# Mutating a nanobody against a YbaB/EbfC family protein

The target was a YbaB/EbfC family nucleoid-associated protein from Saccharothrix.

Target sequence: MDPAAYRRLADHLRAVRQGMAGIRASADSPDGLITATVDARGELLDLELNPRVYRDPDADGLSGRIVATVAEATRLAQDQVAALTKRLMP

Starting nanobody, numbered sequentially along the chain: QVQLQESGGGLVQAGGSLRLSCAASAAISDFKRMGWYRQAPGKERAAAAAAHKNGSANAADSVKGRFTISRDNAKNTVYLQMNSLKPEDTAVYYCAARESGSGFDAYWGQGTQVTVSS

Predicted complex (target, then binder):
Amino acid sequence: MDPAAYRRLADHLRAVRQGMAGIRASADSPDGLITATVDARGELLDLELNPRVYRDPDADGLSGRIVATVAEATRLAQDQVAALTKRLMP
Amino acid sequence: QVQLQESGGGLVQAGGSLRLSCAASAAISDFKRMGWYRQAPGKERAAAAAAHKNGSANAADSVKGRFTISRDNAKNTVYLQMNSLKPEDTAVYYCAARESGSGFDAYWGQGTQVTVSS
Repeated sequence: MDPAAYRRLADHLRAVRQGMAGIRASADSPDGLITATVDARGELLDLELNPRVYRDPDADGLSGRIVATVAEATRLAQDQVAALTKRLMP
Repeated sequence: QVQLQESGGGLVQAGGSLRLSCAASAAISDFKRMGWYRQAPGKERAAAAAAHKNGSANAADSVKGRFTISRDNAKNTVYLQMNSLKPEDTAVYYCAARESGSGFDAYWGQGTQVTVSS
């Protein structure tokens, strides 16, 4: 057992956890009318809808665009987590 | 009251490049989102690219890989680098800014014309 290696691993994991707490990722729908923001776990923190989304009252279409926008934001957050982990745990 | 001023538009040959600038009268670090929209004659205004305060950036599929948005907080300026321009990129380009807590862009520039000749 190498105590120095254990200590370096523990320090890296702590840094990753601290960095993850600050992760926020935002994505926009193609028309710019929907913006979703998620945290490192993919939890939805904010959803912004431009009033122009109601111009075409199609609830299923709107729901689909929201889901797609949230999914893209989640993908961006996952990329940030991966990049953080790679940087801090070589 | 925030004023946005676009510059850098003009006439360019297909395949060419332009860089648009949008200078703000207030600190751009305070805006949740700054972006570029474009409107071709007879068409609805559409999003081209956006940069969020949290560091996220995105672009419309039609311009991905060709247009790059960037912020310079020290100069209170947002840039749109436009490469490999096509005639269908011809439009008036508008800079817009969204405040925190708003679902829409409250501040708009007057627009700058970009014309791409074949």

Every structure and binding effect described here was predicted by computer, not measured.

## Round 1: H52V and S102D

The binder's H52, in CDR2, packed against target S26 and hydrogen-bonded to target D28, while S102, in CDR3, only grazed target E48. The mutations were predicted to make the nanobody bind worse, and the starting design remained the parent. The variant could not be placed reliably. Valine cannot make histidine's hydrogen bond, and aspartate may have been repelled by E48.

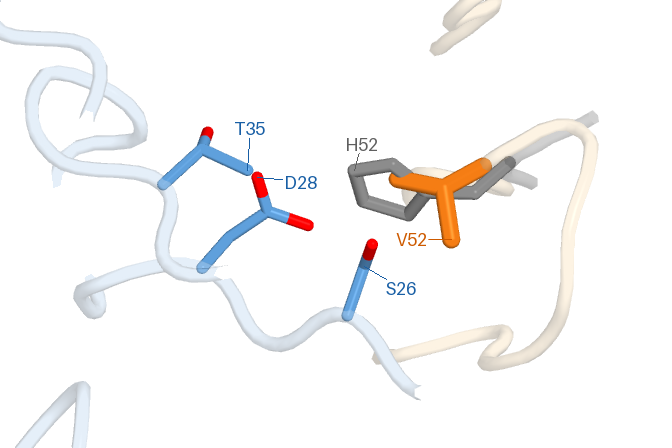
H52V overlaid on the parent's pose near target S26, D28 and T35, with the old side chain gray, the new one orange and target residues blue. The close-ups each come from a single predicted structure, whose polar contacts are dashed; the text follows the consensus of the predictions, so the two can differ.

## Round 2: R33L and F104L

In CDR1, R33 packed against target D28 and formed a salt bridge with it. In CDR3, F104 rested on target P51. This pair was computed to be affinity-reducing and was dropped. No dependable pose emerged. Leucine has neither arginine's charge nor phenylalanine's flat ring, and either loss could have mattered.

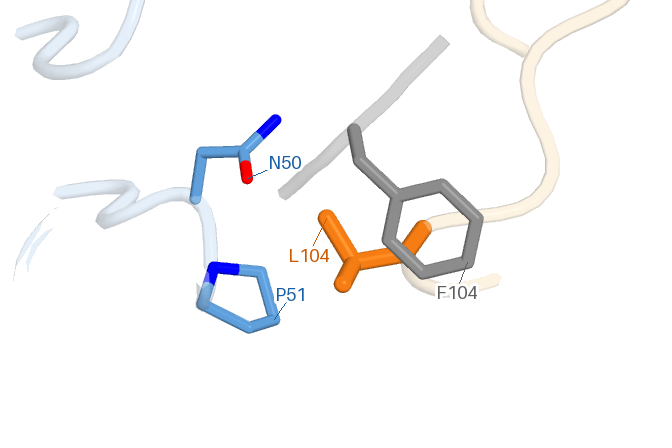
F104L overlaid on the parent's pose beside target N50 and P51.

## Round 3: R33L and H52A

Both R33 and H52 bonded to target D28, and H52 also lay against target S26. With these mutations, affinity was expected to decrease, so the parent stayed. The binding mode became uncertain, plausibly because D28 lost two polar partners at once. Covering a carboxylate without bonding to it is generally costly.

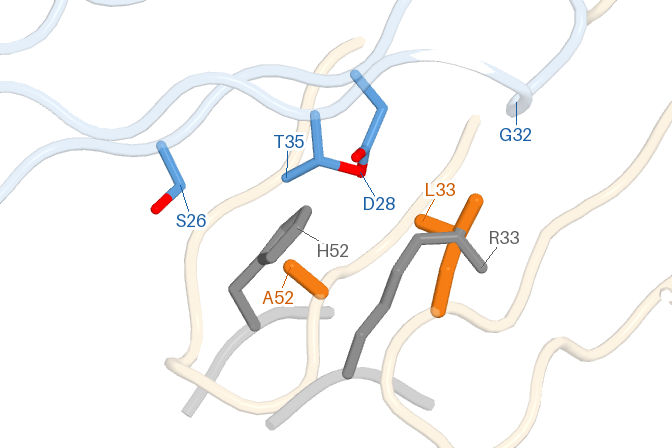
H52A and R33L near target S26, D28, G32 and T35.

## Round 4: R33L and N54E

R33 supplied the salt bridge to target D28, and N54, in CDR2, packed on target R24 and hydrogen-bonded to target S26. The variant was predicted to bind worse and was set aside. It had no convincing pose. Glutamate might have paired with R24, but any such benefit did not rescue a design lacking R33.

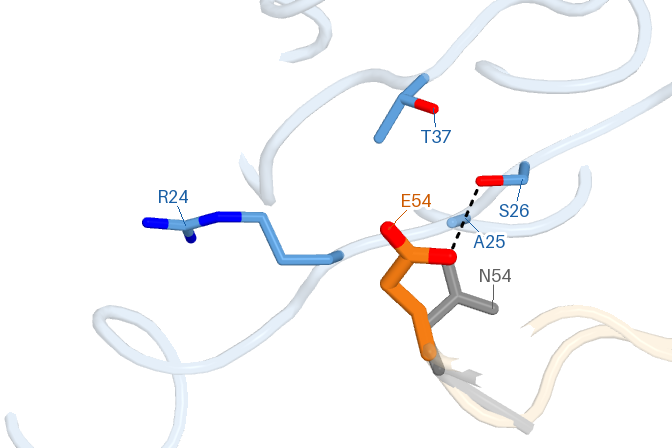
N54E beside target R24, A25, S26 and T37.

## Round 5: R33Y and G103L

R33 was paired with target D28, and G103, in CDR3, brushed target E48, L49 and N50. The prediction marked these mutations as affinity-reducing, and the parent stood. The placement was again unreliable. Tyrosine can donate a hydrogen bond but carries no positive charge, and leucine may have crowded or stiffened the loop.

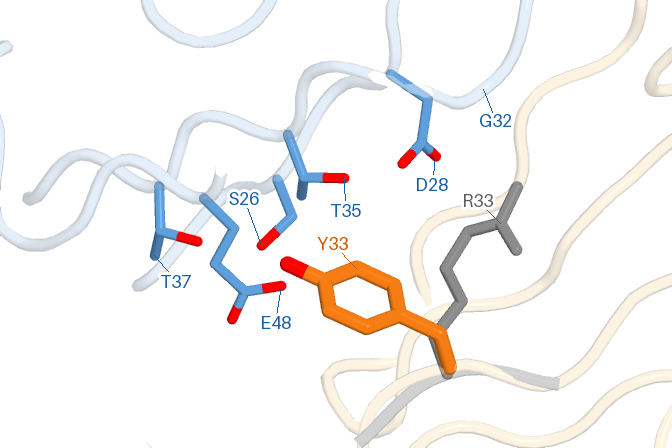
R33Y overlaid on the parent's pose near target D28, T35 and E48.

## Round 6: K53S and S102G

K53, in CDR2, had no stable contact with the target, and S102 only skimmed target E48. Predicted affinity increased, and this variant became the parent.

Neither new residue held a steady contact. Elsewhere, the binder's F104 gained packing on target L49, K32 lost its salt bridge to target D46, and R98 lost a hydrogen bond to the backbone of target G32. Glycine may have let CDR3 settle differently, but the contacts did not clearly explain the gain.

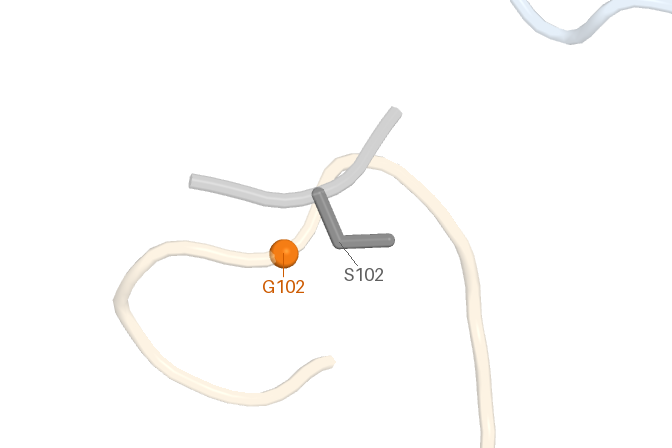
S102G, with no target residue near enough to be drawn.

## Round 7: H52L and G103R

H52 touched target S26 and bonded to target D28, whereas G103 now had no steady contact. The mutations were predicted to make the nanobody bind far worse and were discarded. No reliable pose remained. Leucine, like valine and alanine, offers D28 no hydrogen bond, although a bulky arginine in CDR3 could also have been responsible.

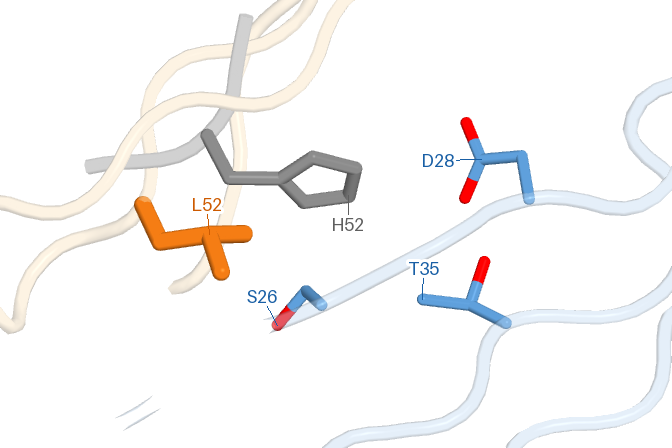
H52L near target S26, D28 and T35.

## Round 8: N58W and A106E

N58, in CDR2, packed on and hydrogen-bonded to target D28. A106, in CDR3, had no lasting contact. The pair was computed to be affinity-enhancing and was carried forward.

W58 spread across target A27, D28 and S29, reached the helix residues E72 and L76, and hydrogen-bonded to the D28 backbone. E106 made no steady contact. The binder's framework A47 gained a backbone hydrogen bond with target P30, and S56 packed on target A25. Less favorably, the binder's D61 approached the like-charged target E72, and R33 lost its packing on D28 while keeping the salt bridge. The broad indole ring, bridging strand and helix, was the likelier source of the gain.

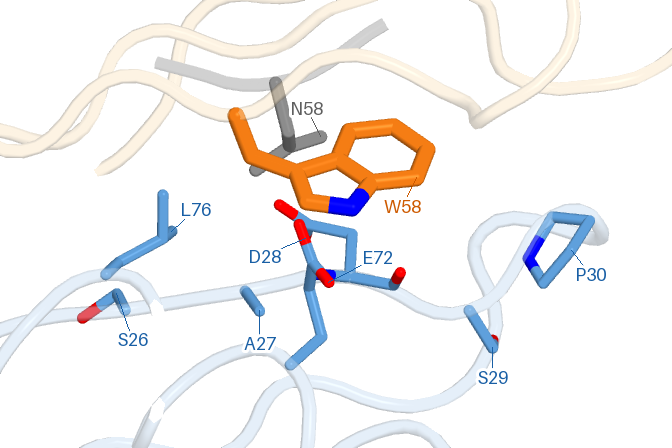
N58W among target A27, D28, S29, E72 and L76.

## Round 9: S100T and F104Y

S100, in CDR3, had no steady contact, and F104 lay across target E48, L49, N50 and P51. Affinity was expected to stay about the same, and the parent was retained. T100 likewise formed no stable contact, while Y104 kept all the packing except that on E48. The shared aromatic ring probably did most of the work.

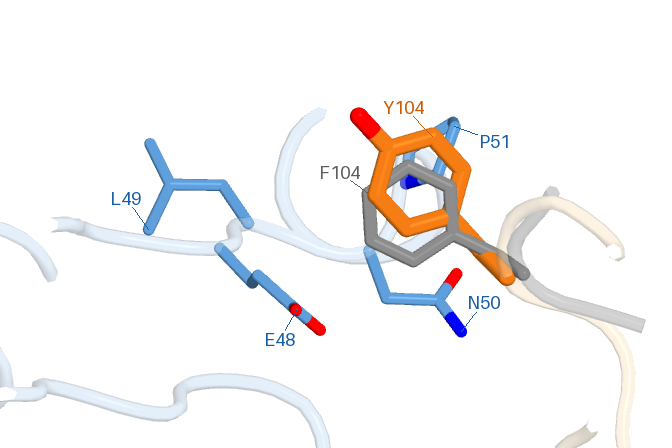
F104Y against target E48, L49, N50 and P51.

## Round 10: K32M and R33S

These CDR1 neighbors formed salt bridges, K32 with target E48 and R33 with target D28. The variant was predicted to bind far worse and was not kept. Its position on the target was uncertain. Removing both positive charges probably left CDR1 with little to hold this acidic surface.

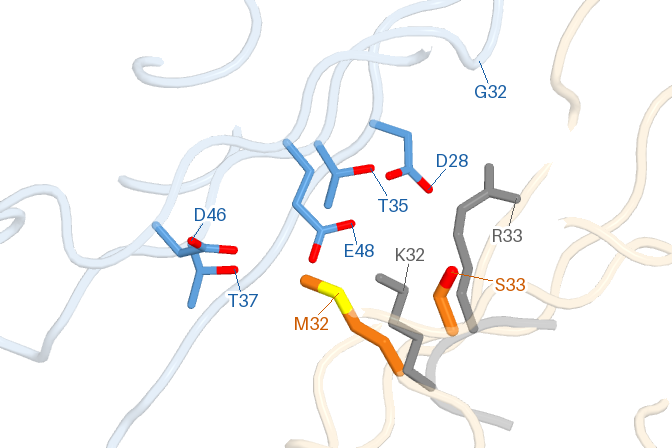
K32M and R33S near target D28, D46 and E48.

## Round 11: R33Q and W58N

R33 paired with target D28, and W58 covered target A27 to S29, E72 and L76. The mutations were modelled as strongly affinity-reducing, leaving the parent in place.

Q33 hardly reached D28. N58 hydrogen-bonded to D28 and the backbone of target S26 but lost the broad packing, and the binder's E106 gained a hydrogen bond to target N50. These bonds apparently could not replace a salt bridge and a large ring.

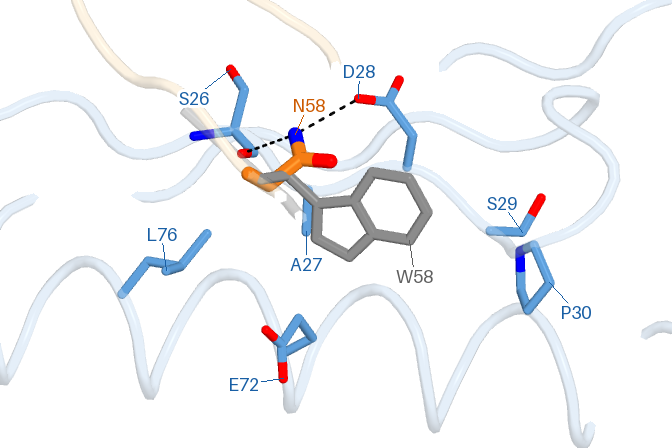
W58N near target S26, D28, E72 and L76.

## Round 12: A50L and S56A

In CDR2, A50 lightly touched target D28, while S56 packed on target A25 and S26 and hydrogen-bonded to the S26 backbone. Predicted affinity fell sharply, and the pair was dropped. No trustworthy pose was found. Leucine may have crowded the binder residues around D28, and alanine lacks serine's hydroxyl.

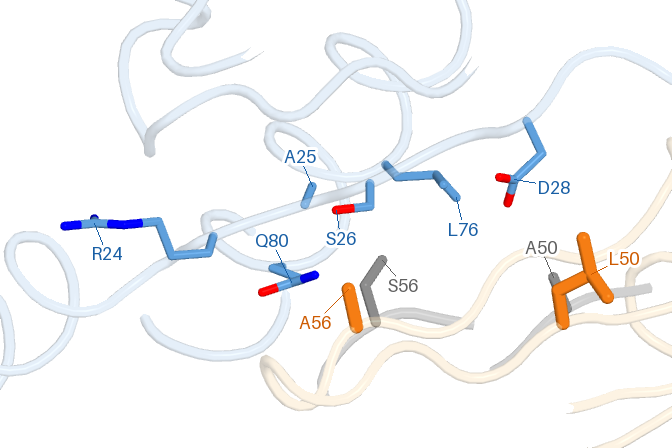
S56A and A50L near target A25, S26 and D28.

## Round 13: R33Y and F104E

R33 bridged to target D28, and F104 covered target E48 through P51. These mutations were predicted to make binding far worse, so the parent stayed. The variant could not be positioned with confidence. Besides losing a salt bridge, it swapped a ring for a carboxylate beside E48, where repulsion was plausible.

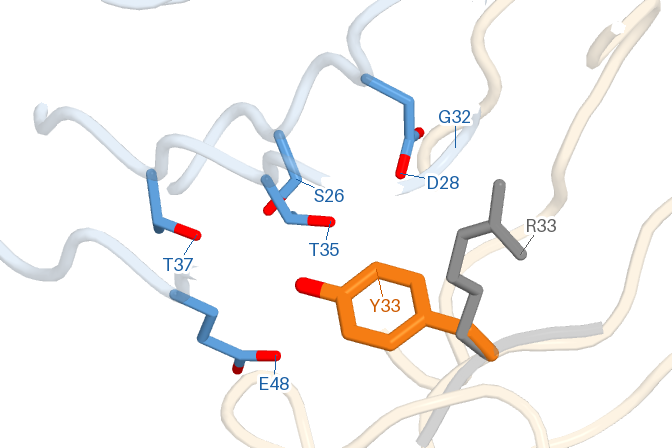
R33Y overlaid on the parent's pose near target S26, D28 and E48.

## Round 14: W58N and F104Y

W58 spanned the target's strand at A27 and helix at E72 and L76, and F104 packed on target E48 through P51. The combination was computed to be affinity-reducing and was set aside.

Y104 kept the same partners, whereas N58 exchanged the wide packing for hydrogen bonds to target D28 and the S26 backbone. Since F104Y had appeared tolerated in round 9, losing tryptophan was the probable cause.

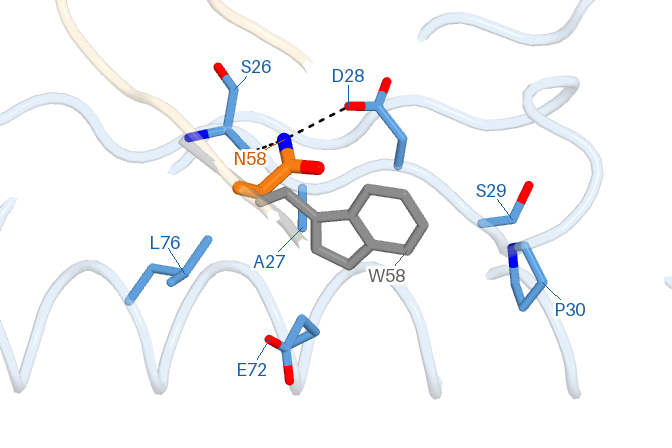
W58N beside target A27, D28, S29, E72 and L76.

## Round 15: N54G and S56H

N54 packed on target R24, S56 packed on target A25 and S26, and both hydrogen-bonded to S26. Affinity was expected to drop steeply, and the parent was unchanged. There was no reliable pose. Glycine removed one bonding side chain, and histidine may have been too large to sit where serine had.

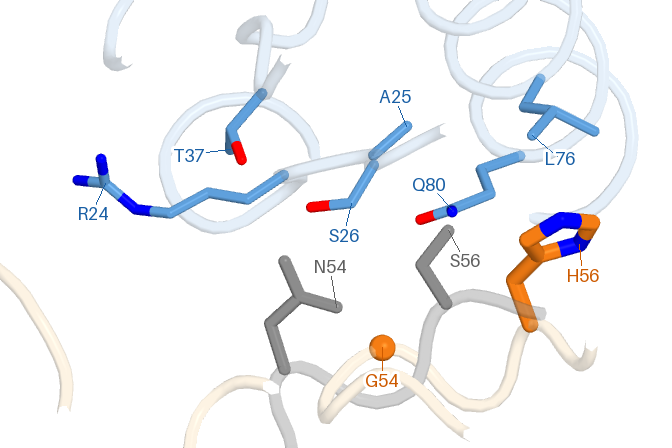
S56H and N54G near target R24, A25 and S26.

## Round 16: H52Y and N54Q

H52 packed on target S26 and bonded to target D28, while N54 packed on target R24 and bonded to S26. The variant was predicted to bind better and became the parent.

Y52 kept histidine's contacts and added packing on target A27 and a hydrogen bond to the D28 backbone. Q54 preserved asparagine's contacts. The binder's S56 lost its packing on target A25, and W58 lost its bond to the D28 backbone. Tyrosine's longer reach plausibly helped, although neither mutation was tested alone.

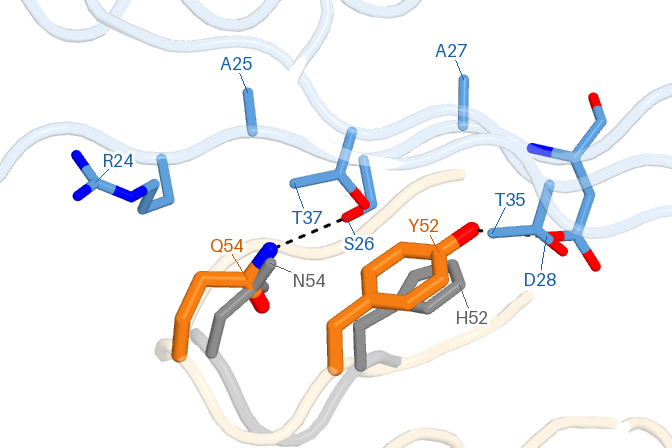
H52Y and N54Q along target R24 to D28.

## Round 17: R33K and Q54R

R33 formed the salt bridge to target D28, and Q54 contacted target R24 and S26. The prediction was strongly affinity-reducing, and the parent stood. No dependable pose emerged. Lysine keeps the charge but lacks arginine's reach and forked bonding group, and R54 may have been repelled by R24.

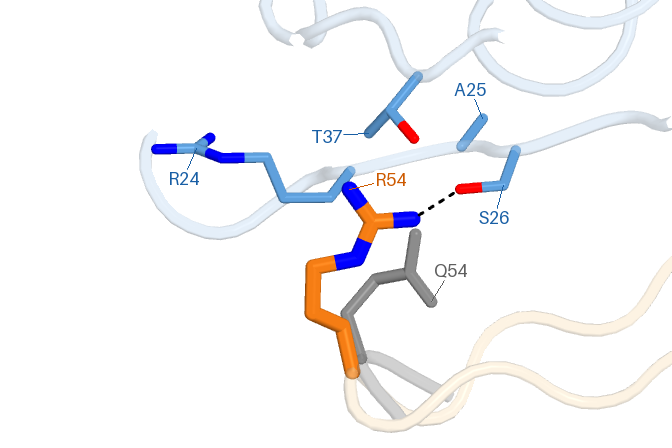
Q54R beside target R24, A25, S26 and T37.

## Round 18: K32R and Y52Q

K32 paired with target E48, and Y52 packed on target S26 and A27 and bonded to target D28. Predicted affinity decreased greatly, so neither mutation was kept. The pose became uncertain. Glutamine can hydrogen-bond but has no ring to lay against the strand, though the bulkier R32 might also have fitted poorly.

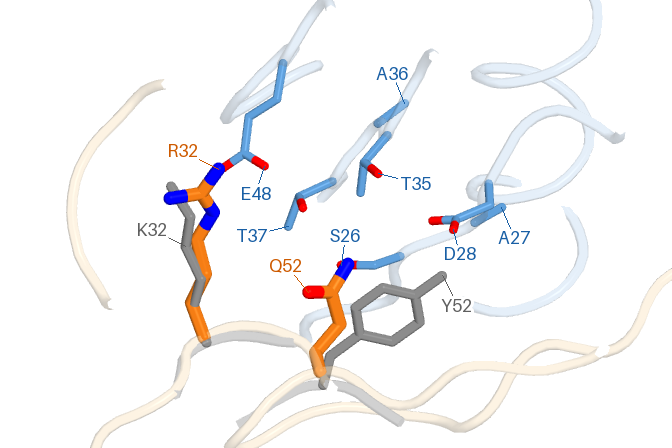
Y52Q and K32R overlaid on the parent's pose near target S26, A27, D28 and E48.

## Round 19: A50V and Y52W

A50 grazed target D28, which Y52 bonded through both side chain and backbone. The mutations were predicted to make the nanobody bind far worse and were discarded. The variant had no convincing placement. Enlarging both residues may have overfilled the space, and tryptophan lacks tyrosine's terminal hydroxyl.

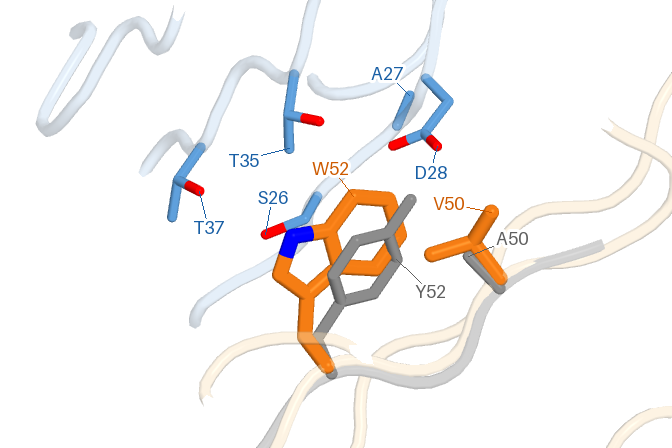
Y52W and A50V overlaid on the parent's pose near target S26, A27 and D28.

## The resulting design

The best design came from round 16 and carried K53S, S102G, N58W, A106E, H52Y and N54Q. It was predicted to bind far better than the start, with moderate confidence in the modelled interface.

Final sequence: QVQLQESGGGLVQAGGSLRLSCAASAAISDFKRMGWYRQAPGKERAAAAAAYSQGSAWAADSVKGRFTISRDNAKNTVYLQMNSLKPEDTAVYYCAARESGGGFDEYWGQGTQVTVSS

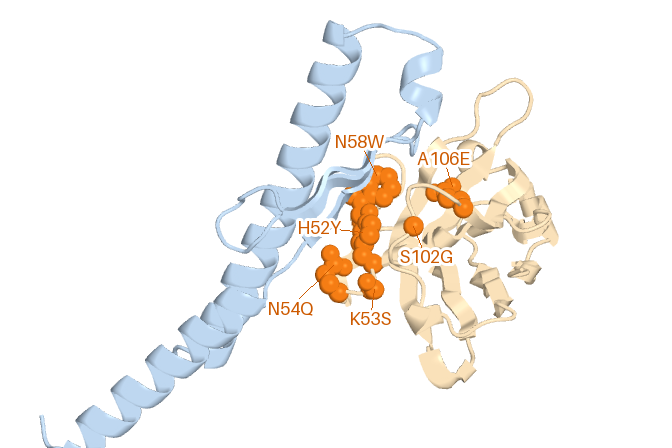
The final complex, with the target pale blue, the binder pale orange and the mutated side chains as orange spheres.

## What the target wanted from a binder

The predictions favored positive charges facing the target's acidic residues: binder R33 against target D28, and K32 and R98 against target E48, with R98 also bonding to target T35. Every variant that replaced R33 fared worse, though each carried a second mutation. The framework's K64 paired with target E72, but lay near the like-charged target R75.

Along the target strand from R24 to D28, the predictions favored a ring with a polar group at binder position 52, tyrosine or histidine, together with an amide at 54 and a small serine at 56. Tryptophan at 58 extended the interface onto the target helix at E72 and L76. Position 104 suited phenylalanine or tyrosine, with F104 ending up against target L33, E48, L49 and N50.

As far as paired mutations could show, the changes to avoid were removing CDR1's positive charges, putting aliphatic residues, glutamine or tryptophan at 52, enlarging A50 or G103, shrinking W58, and placing acidic side chains near target E48.